# Design review: an antibody Fv against a bacterial PilZ domain-containing protein

Target sequence: MLIGEYLMSDDLFERRQAERRYALNFLDYEVISDTDVVLGRGLARTLNVSESGLRLETSQFFEPGQKLRITLGLNNELIQVNGRVINSQPETDDLCSSGIMFLEFDEADRRTYQKHFDALKNAVEQ

Starting Fv: VH: EVQLLESGGGLVQPGGSLRLSCAASGFTFSNFTMSWVRQAPGKGLELVSDIDSSVNDYATYYSDSVKDRFTISRDDSKNTLYLQMNSLRAEDTAVYYCTVIFGLIADYWGQGTLVTVSS VL: DIQLTQSPSSLSASVGDRVTITCRASQSIRKKSIDLLHWYQQKPGKAPKLLIYRVDHLASGVPSRFSGSGSGTDFTLTISSLQPEDFATYYCQHSEKHTRTFGGGTKVEIK

Co-folded model of the target and the binder:
């Protein structure tokens, strides 16, 4: 049982506070240095999202502490946000998943993200 | 797992009307912008209309070629997208595709339904 | 409004050939440090299939012989070694909120 597994860790506390939602979106990422120099790039899908972060599915394994620049399409709107890798794990031979904590948004992109997140929350409750 | 199934196409006289439907499954329909794209025989692709989800109050967009004649709508309780086509013209003859918009990209398309406008 | 001009409108090629298709936007389409330019493949009687999104990202299941490049106004789709299943029409497409503009298409035919 997935919920039972979450009750046994510090990750469970974070998930309860941030309220996770399952979402499927296509997005792009760039691995960036602390001075925002692009070091690599690739494609990802979101496995779930929260107010403060998201979980990515990628073919590339990320080390905790790596900085990513994430471009996320939300229907007809586009946002860009920096994040930091919190954890990563293999899922299959070809795919990994990584938990990402958002760093600061610009104001307009935060408002756009929050609007879409709230809509996902309301749709799940129906 | 995403499926989009269009219906309602057929032969109609100029000036007539048709209503197209697109049944959706495999995703949370109410969260996503939906779109109609058409292709006249032997021609390229043309956006017809978009309708947003409740996130943007179901805002609609129409291409100039169909504005004031076509009406896009959706019923989130039935997971269905609609296109009401009125005052049809020969140049509206096309295959009409239903699409779902993921991140500004029309990634999933239905099989299309043919509308033929001729006397 | 942004216009997309594809060239050539059609071409004939043999299996194994390298094929290059161009798409030119009437003005820069860059937004938030990315170019929202996509490529679709369409075979006769079928719906378009997403091939490449955001210039150079392969969609799921698309073979590595397909690649995209470009920035700003000039974009290119390349097939490095044409296969029998690649004979199709290719469309570029730009997205901006509700606006989805398609190029005129490039038909790739067997020689």
């Amino acid at each position: 049982m997935l919920i039972g597994e979450y009750l046994m860790s510090d990750d469970l506390f974070e998930r309860r506070q941030a309220e996770r939602r399952y979402a499927l979106n296509f997005l792009d990422y760039e691995v960036i240095s602390d001075t925002d120099v692009v070091l690599g790039r690739g494609l990802a899908r979101t496995l779930n999202v929260s107010e403060s972060g998201l979980r990515l599915e990628t073919s590339q394994f990320f080390e905790p502490g790596q900085k990513l620049r994430i471009t996320l399409g939300l229907n007809n709107e586009l946002i860009q946000v920096n994040g930091r890798v919190i954890n990563s794990q293999p899922e299959t031979d070809d795919l990994c998943s990584s938990g990402i904590m958002f760093l600061e948004f610009d104001e307009a992109d935060r408002r756009t993200y929050q609007k879409h997140f709230d809509a996902l929350k309301n749709a799940v409750e129906q | 797992e995403v499926q989009l199934l269009e219906s309602g196409g057929g032969l109609v006289q100029p000036g007539g009307s048709l209503r197209l439907s697109c049944a959706a499954s495999g995703f949370t329909f109410s969260n996503f912008t939906m779109s109609w794209v058409r292709q006249a025989p032997g021609k390229g692709l043309e956006l017809v209309s978009d309708i947003d989800s409740s996130v943007n109050d179901y805002a609609t967009y129409y291409s100039d070629s169909v504005k004031d004649r076509f009406t896009i709508s959706r019923d989130d309780s039935k997971n269905t997208l609609y296109l009401q086509m009125n005052s049809l013209r020969a140049e509206d003859t096309a295959v009409y595709y239903c699409t779902v918009i993921f991140g500004l990209i029309a990634d999933y398309w239905g099989q299309g339904t043919l509308v033929t406008v001729s006397s | 409004d942004i216009q997309l001009t594809q060239s050539p409108s059609s071409l004939s090629a043999s299996v194994g050939d390298r094929v290059t298709i161009t798409c030119r936007a009437s003005q820069s389409i860059r937004k938030k440090s990315i170019d929202l330019l996509h490529w679709y493949q369409q075979k006769p009687g079928k719906a378009p299939k997403l091939l490449i999104y955001r210039v150079d990202h392969l969609a799921s299941g698309v073979p590595s012989r397909f690649s995209g490049s470009g920035s700003g106004t000039d974009f290119t789709l390349t097939i490095s070694s044409l296969q029998p299943e690649d004979f199709a029409t290719y469309y570029c497409q730009h997205s901006e909120k509700h606006t989805r503009t398609f190029g005129g298409g490039t038909k790739v035919e067997i020689k």

HC and LC mark the binder's heavy and light chains, each numbered sequentially along the sequence shown. The starting Fv sits over the target's N75–N76 loop, the strand residues D28, L43 and E77–Q80, and a helical face from K115 to L120.

All structures and changes in binding here come from computation, not experiment. Each variant is compared with the parent, the best design at that point.

## HC D52E + HC G103N + LC H57F

After these changes, the predicted affinity for the target is higher. HC D52 only grazes target N76, whereas the longer glutamate hydrogen-bonds to it and lies against N75. HC N103, in CDR-H3, adds a side chain that rests on target F26 and hydrogen-bonds to D28 and the G73 backbone. LC F57 contacts target R41 where the histidine met L43. The pose also shifts, so no one change can take the credit. All three carry forward.

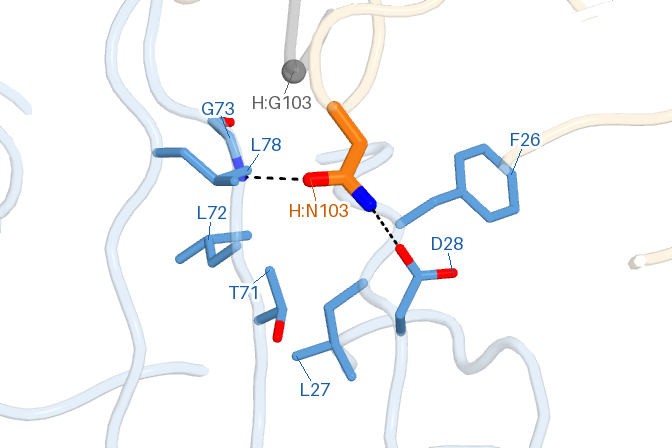
HC G103N near target F26, D28 and G73, with the old side chain in gray, the new one in orange and target residues in blue. Here and below, any dashes link polar atoms that lie close in one sampled model; the text follows the consensus of the predictions, so the two can differ.

## LC F57Y

This substitution is predicted to be about neutral for affinity. The ring still lies against target R41, and the added hydroxyl hydrogen-bonds to it. That bond may only replace one with water. The parent keeps LC F57.

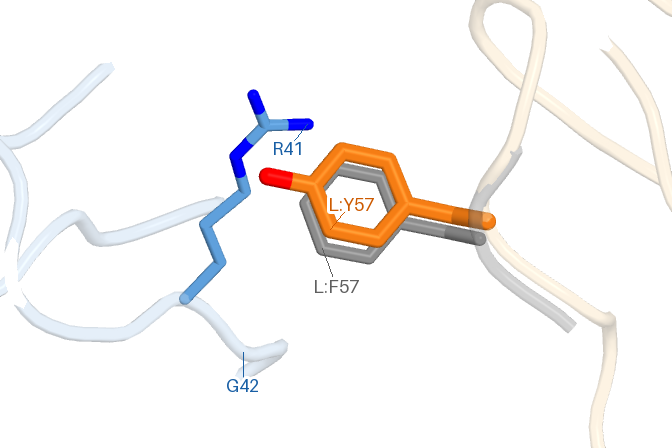
LC F57Y beside target R41 and G42.

## HC N31I

Flag on HC N31I: predicted affinity gain. In the parent, this CDR-H1 asparagine only brushes target N75 and L120. Isoleucine settles against A119 and L120, and covering this nonpolar helix surface probably outweighs the contacts lost at HC E52 and S53. This variant becomes the parent.

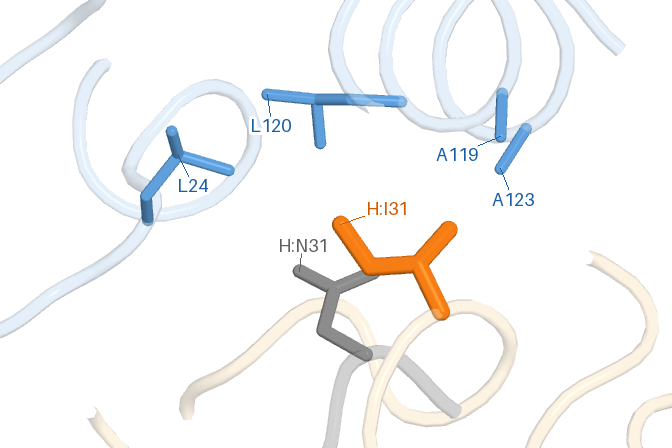
HC N31I beside target A119 and L120.

## HC I31N + HC N103D + LC H98Y

With these changes, the binder is expected to show a large loss in affinity relative to the parent. HC N31 trades the helix contact for a backbone hydrogen bond to target N75. HC D103 bonds to the target F26 backbone instead of G73's, and may place its charge uncomfortably near D28. LC Y98 loses the histidine's hydrogen bond to target N76. The pose shifts, and the parent stays.

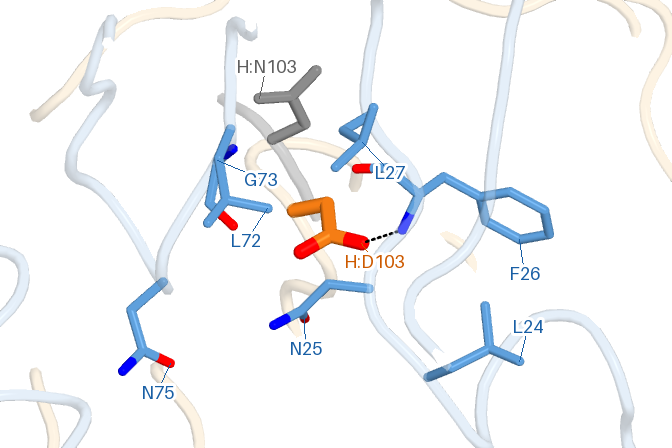
HC N103D near target F26 and G73.

## HC T28F + HC D107Q + LC Y53N

After these changes, the modelled affinity is higher. HC T28 touches target L120 and bonds to the R21 backbone; phenylalanine instead nestles among Y22, L24, L120, A123 and V124, a hydrophobic patch suited to a large ring. HC Q107 gives up a salt bridge with target R45 and rests on F26. The smaller LC N53, in the framework, keeps target L43 but leaves F26 and D28. HC F28 is the likeliest contributor, though it is not isolated. All three carry forward.

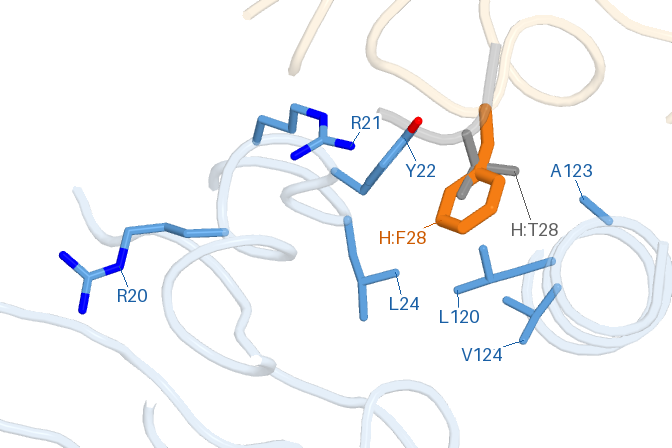
HC T28F among target Y22, L24, L120, A123 and V124.

## LC S33G

This substitution leaves predicted affinity about unchanged. Neither serine nor glycine holds a steady target contact at this CDR-L1 position. The parent keeps LC S33.

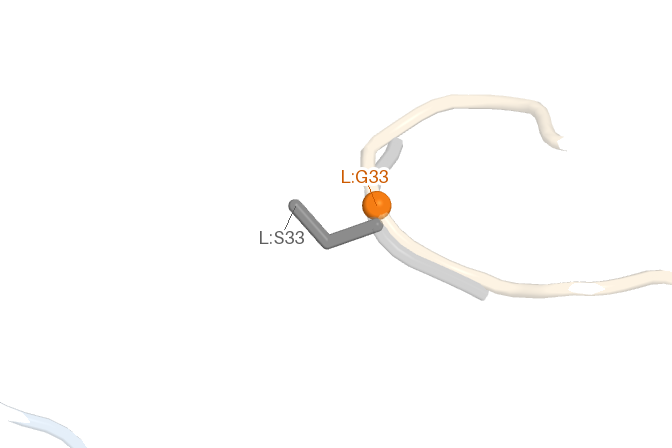
LC S33G, with no target residue near enough to draw.

## LC R30Y + LC I34V

Flag on this pair: computed affinity gain. Neither residue at LC 30 steadily contacts the target, and LC V34 meets target T71 just as isoleucine does. LC S33 gains a hydrogen bond to target Q80, perhaps through a small adjustment of CDR-L1, but the changed residues' own contacts do not explain the result. Both changes carry forward.

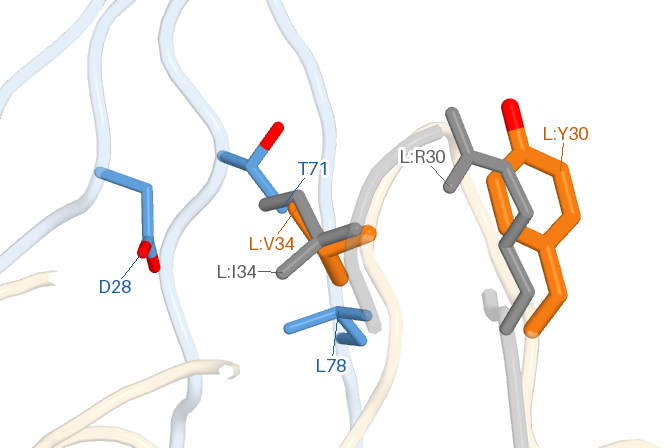
LC R30Y + LC I34V, with target D28, T71 and L78.

## HC S30M + LC K32S

With this pair, the binder is expected to lose affinity relative to the parent. HC M30 reaches target A123, which serine only skims. However, LC K32 lies along target L78 and I79, bonds to Q80 through its backbone and forms a salt bridge with D109. The short, uncharged serine keeps almost none of this, which probably explains the loss. Neither change is kept.

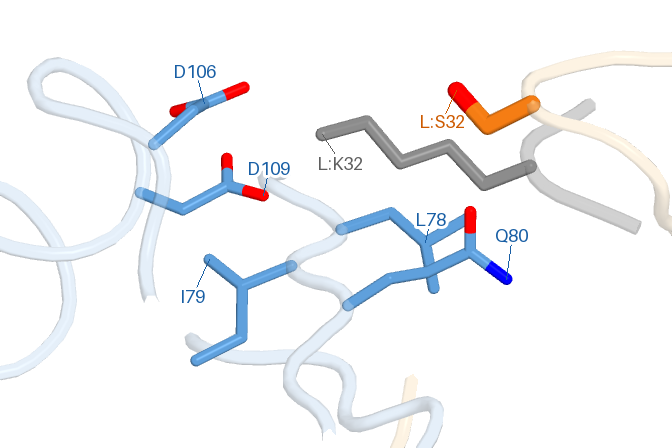
LC K32S near target L78, I79, Q80 and D109.

## HC F32I + HC F102Y + HC Q107W

After these changes, the predicted affinity is much lower. HC I32 loses the ring's faint contacts with target L24 and N25. HC Y102 keeps target L24–F26 but leaves A23, and HC W107 rests on F26 as glutamine does. The backbone hydrogen bond between HC G26 and target A23 also disappears, suggesting a poorer fit along this loop. The parent stays.

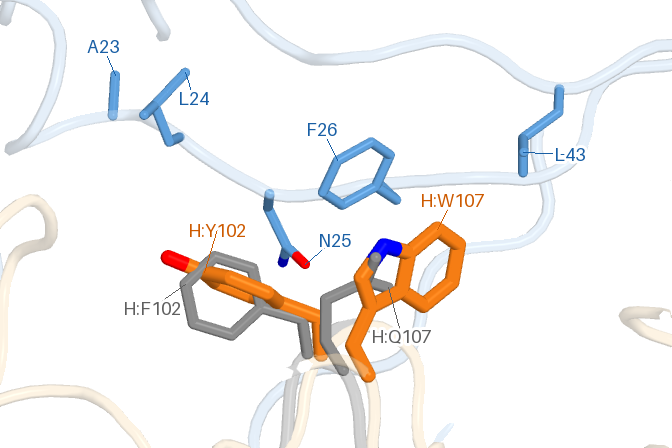
HC F102Y + HC Q107W along target A23, L24, N25 and F26.

## HC F27Y + HC F32L + LC N53Y

These substitutions sharply reduce the modelled affinity. HC Y27 makes firmer contact with target Y22 and adds L24, LC Y53 regains F26, and HC L32 merely grazes N75. Meanwhile, HC F28 leaves target L120, HC Q107 leaves F26, and the HC G26 backbone bond breaks. The new contacts may displace better ones. This variant and the last both remove HC F32, so that ring may support the loop's shape. Nothing carries forward.

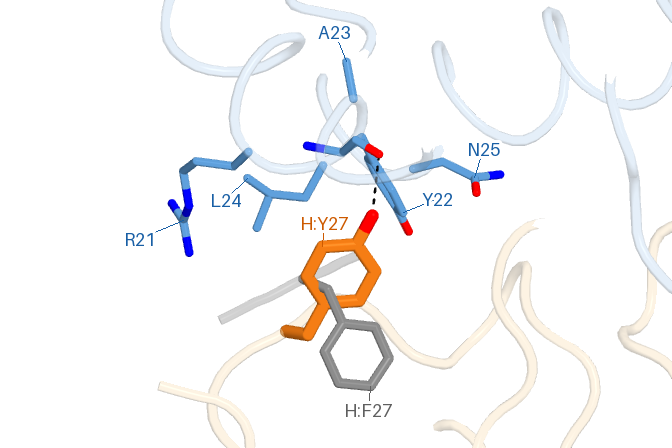
HC F27Y near target Y22, A23 and L24.

## HC F28Q + HC I101G

Flag on this pair: large predicted affinity loss. The polar HC Q28 retains only target L120 from the hydrophobic patch. HC I101 hardly meets the target, but glycine may loosen CDR-H3, where HC F102 and N103 both lose contacts. Either change could be costly, and both are dropped.

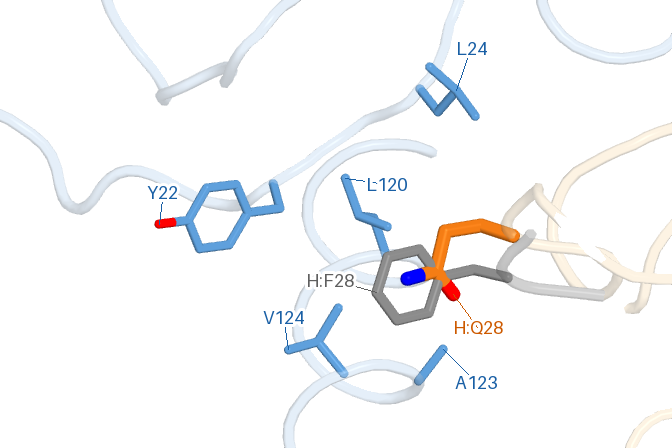
HC F28Q among target Y22, L24, L120, A123 and V124.

## HC I31S + HC Q107D

With this pair, the binder is expected to fall far below the parent in affinity. HC S31 gives up the close fit against target A119 and L120, and HC D107 nearly loses touch with F26. Both changes remove cover from nonpolar surface, a plausible cause. The parent stays.

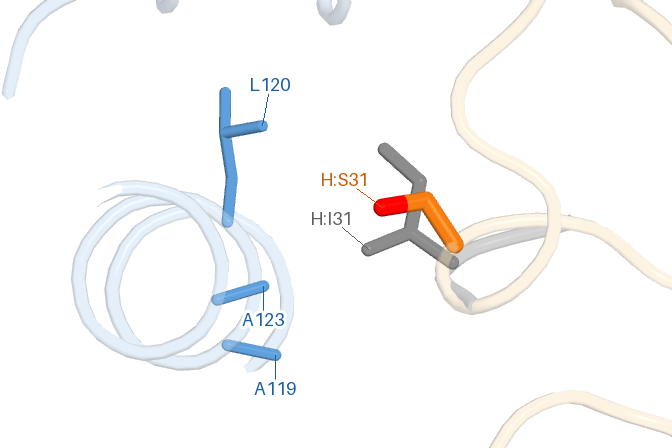
HC I31S beside target A119, L120 and A123.

## LC K32L

After LC K32L, the computed affinity is lower. Leucine preserves the contacts with target L78 and I79 and the backbone bond to Q80, but cannot pair with D109. Together with the serine variant, this suggests that the charge matters, although heavy-chain contacts with target A23 and L24 are also lost. The parent keeps LC K32.

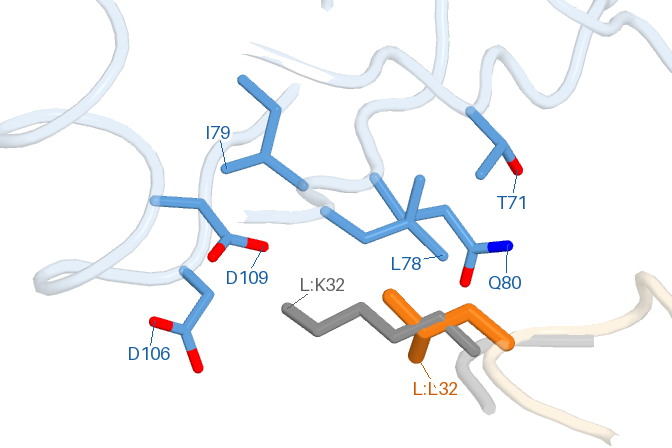
LC K32L near target L78, I79, Q80 and D109.

## HC F27L + HC T33S + HC N56H

These substitutions greatly reduce the predicted affinity. HC S33 exchanges threonine's hydrogen bonds to target N75 for one to N76. HC H56 keeps the bond to target E77 but loses K115. HC L27 drifts toward target E19, while HC F28 leaves Y22 and L24, so CDR-H1 appears to be unseated. None of the changes is kept.

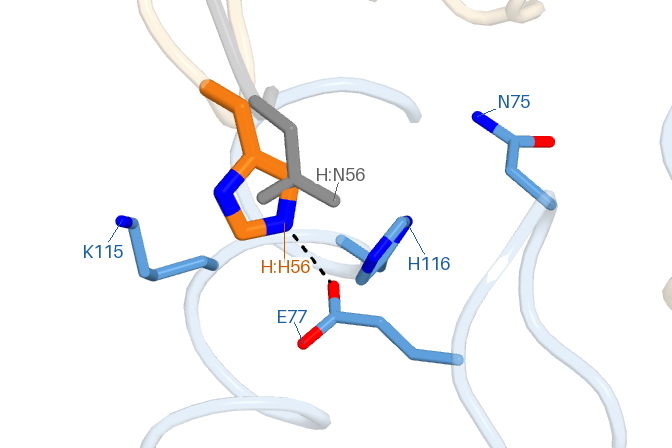
HC N56H near target E77 and K115.

## HC L104F + HC Y108D + LC N53S

Flag on this set: large modelled affinity loss. HC F104 keeps leucine's contacts with target G73, N76 and L78, adding E77 and a backbone bond to N75. HC D108, replacing a barely engaged tyrosine, bonds to target Y22, while LC S53 loses L43. Despite the additions, HC G26, F28 and T33 all lose contacts, possibly because the bulkier CDR-H3 disturbs the fit. The parent stays.

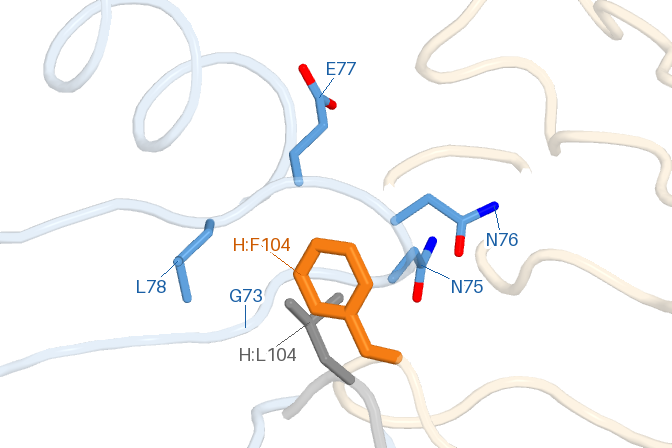
HC L104F near target G73, N75, N76, E77 and L78.

## The best design

Final Fv: VH: EVQLLESGGGLVQPGGSLRLSCAASGFFFSIFTMSWVRQAPGKGLELVSDIESSVNDYATYYSDSVKDRFTISRDDSKNTLYLQMNSLRAEDTAVYYCTVIFNLIAQYWGQGTLVTVSS VL: DIQLTQSPSSLSASVGDRVTITCRASQSIYKKSVDLLHWYQQKPGKAPKLLINRVDFLASGVPSRFSGSGSGTDFTLTISSLQPEDFATYYCQHSEKHTRTFGGGTKVEIK

The LC R30Y + LC I34V variant is the best overall, with a confidently modelled interface and predicted binding far better than the start. It also carries HC T28F + N31I + D52E + G103N + D107Q and LC Y53N + H57F.

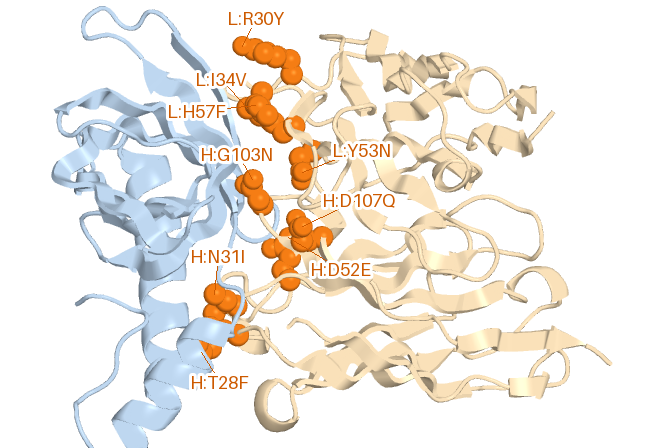
The final complex, with the target in pale blue, the binder in pale orange and side chains that differ from the start as orange spheres.

## What the target wants from a binder

The predictions favor hydrophobic side chains on the target's Y22, L24 and A119–V124 surface: phenylalanine at HC 28 and isoleucine at HC 31, the only gain isolated to one change. They favor hydrogen-bonding residues at HC T33, E52 and N56 for target N75–E77, and a long, positive LC K32 for D109.

In CDR-H3, the best model uses HC F102 and Q107 on target F26, neutral HC N103 between D28 and G73, and HC L104 against L78. On the light chain, R54 and D56 pair with target D28 and R41, while position 57 accepts phenylalanine or tyrosine.

The predictions argue against polar residues at HC 28 or 31 and against removing the charge at LC 32. Replacing HC F27 or F32 also looks risky, though these are only tested alongside other changes. Added contacts alone are a poor guide: every variant that loses the backbone bond between HC G26 and target A23 is predicted to bind more weakly.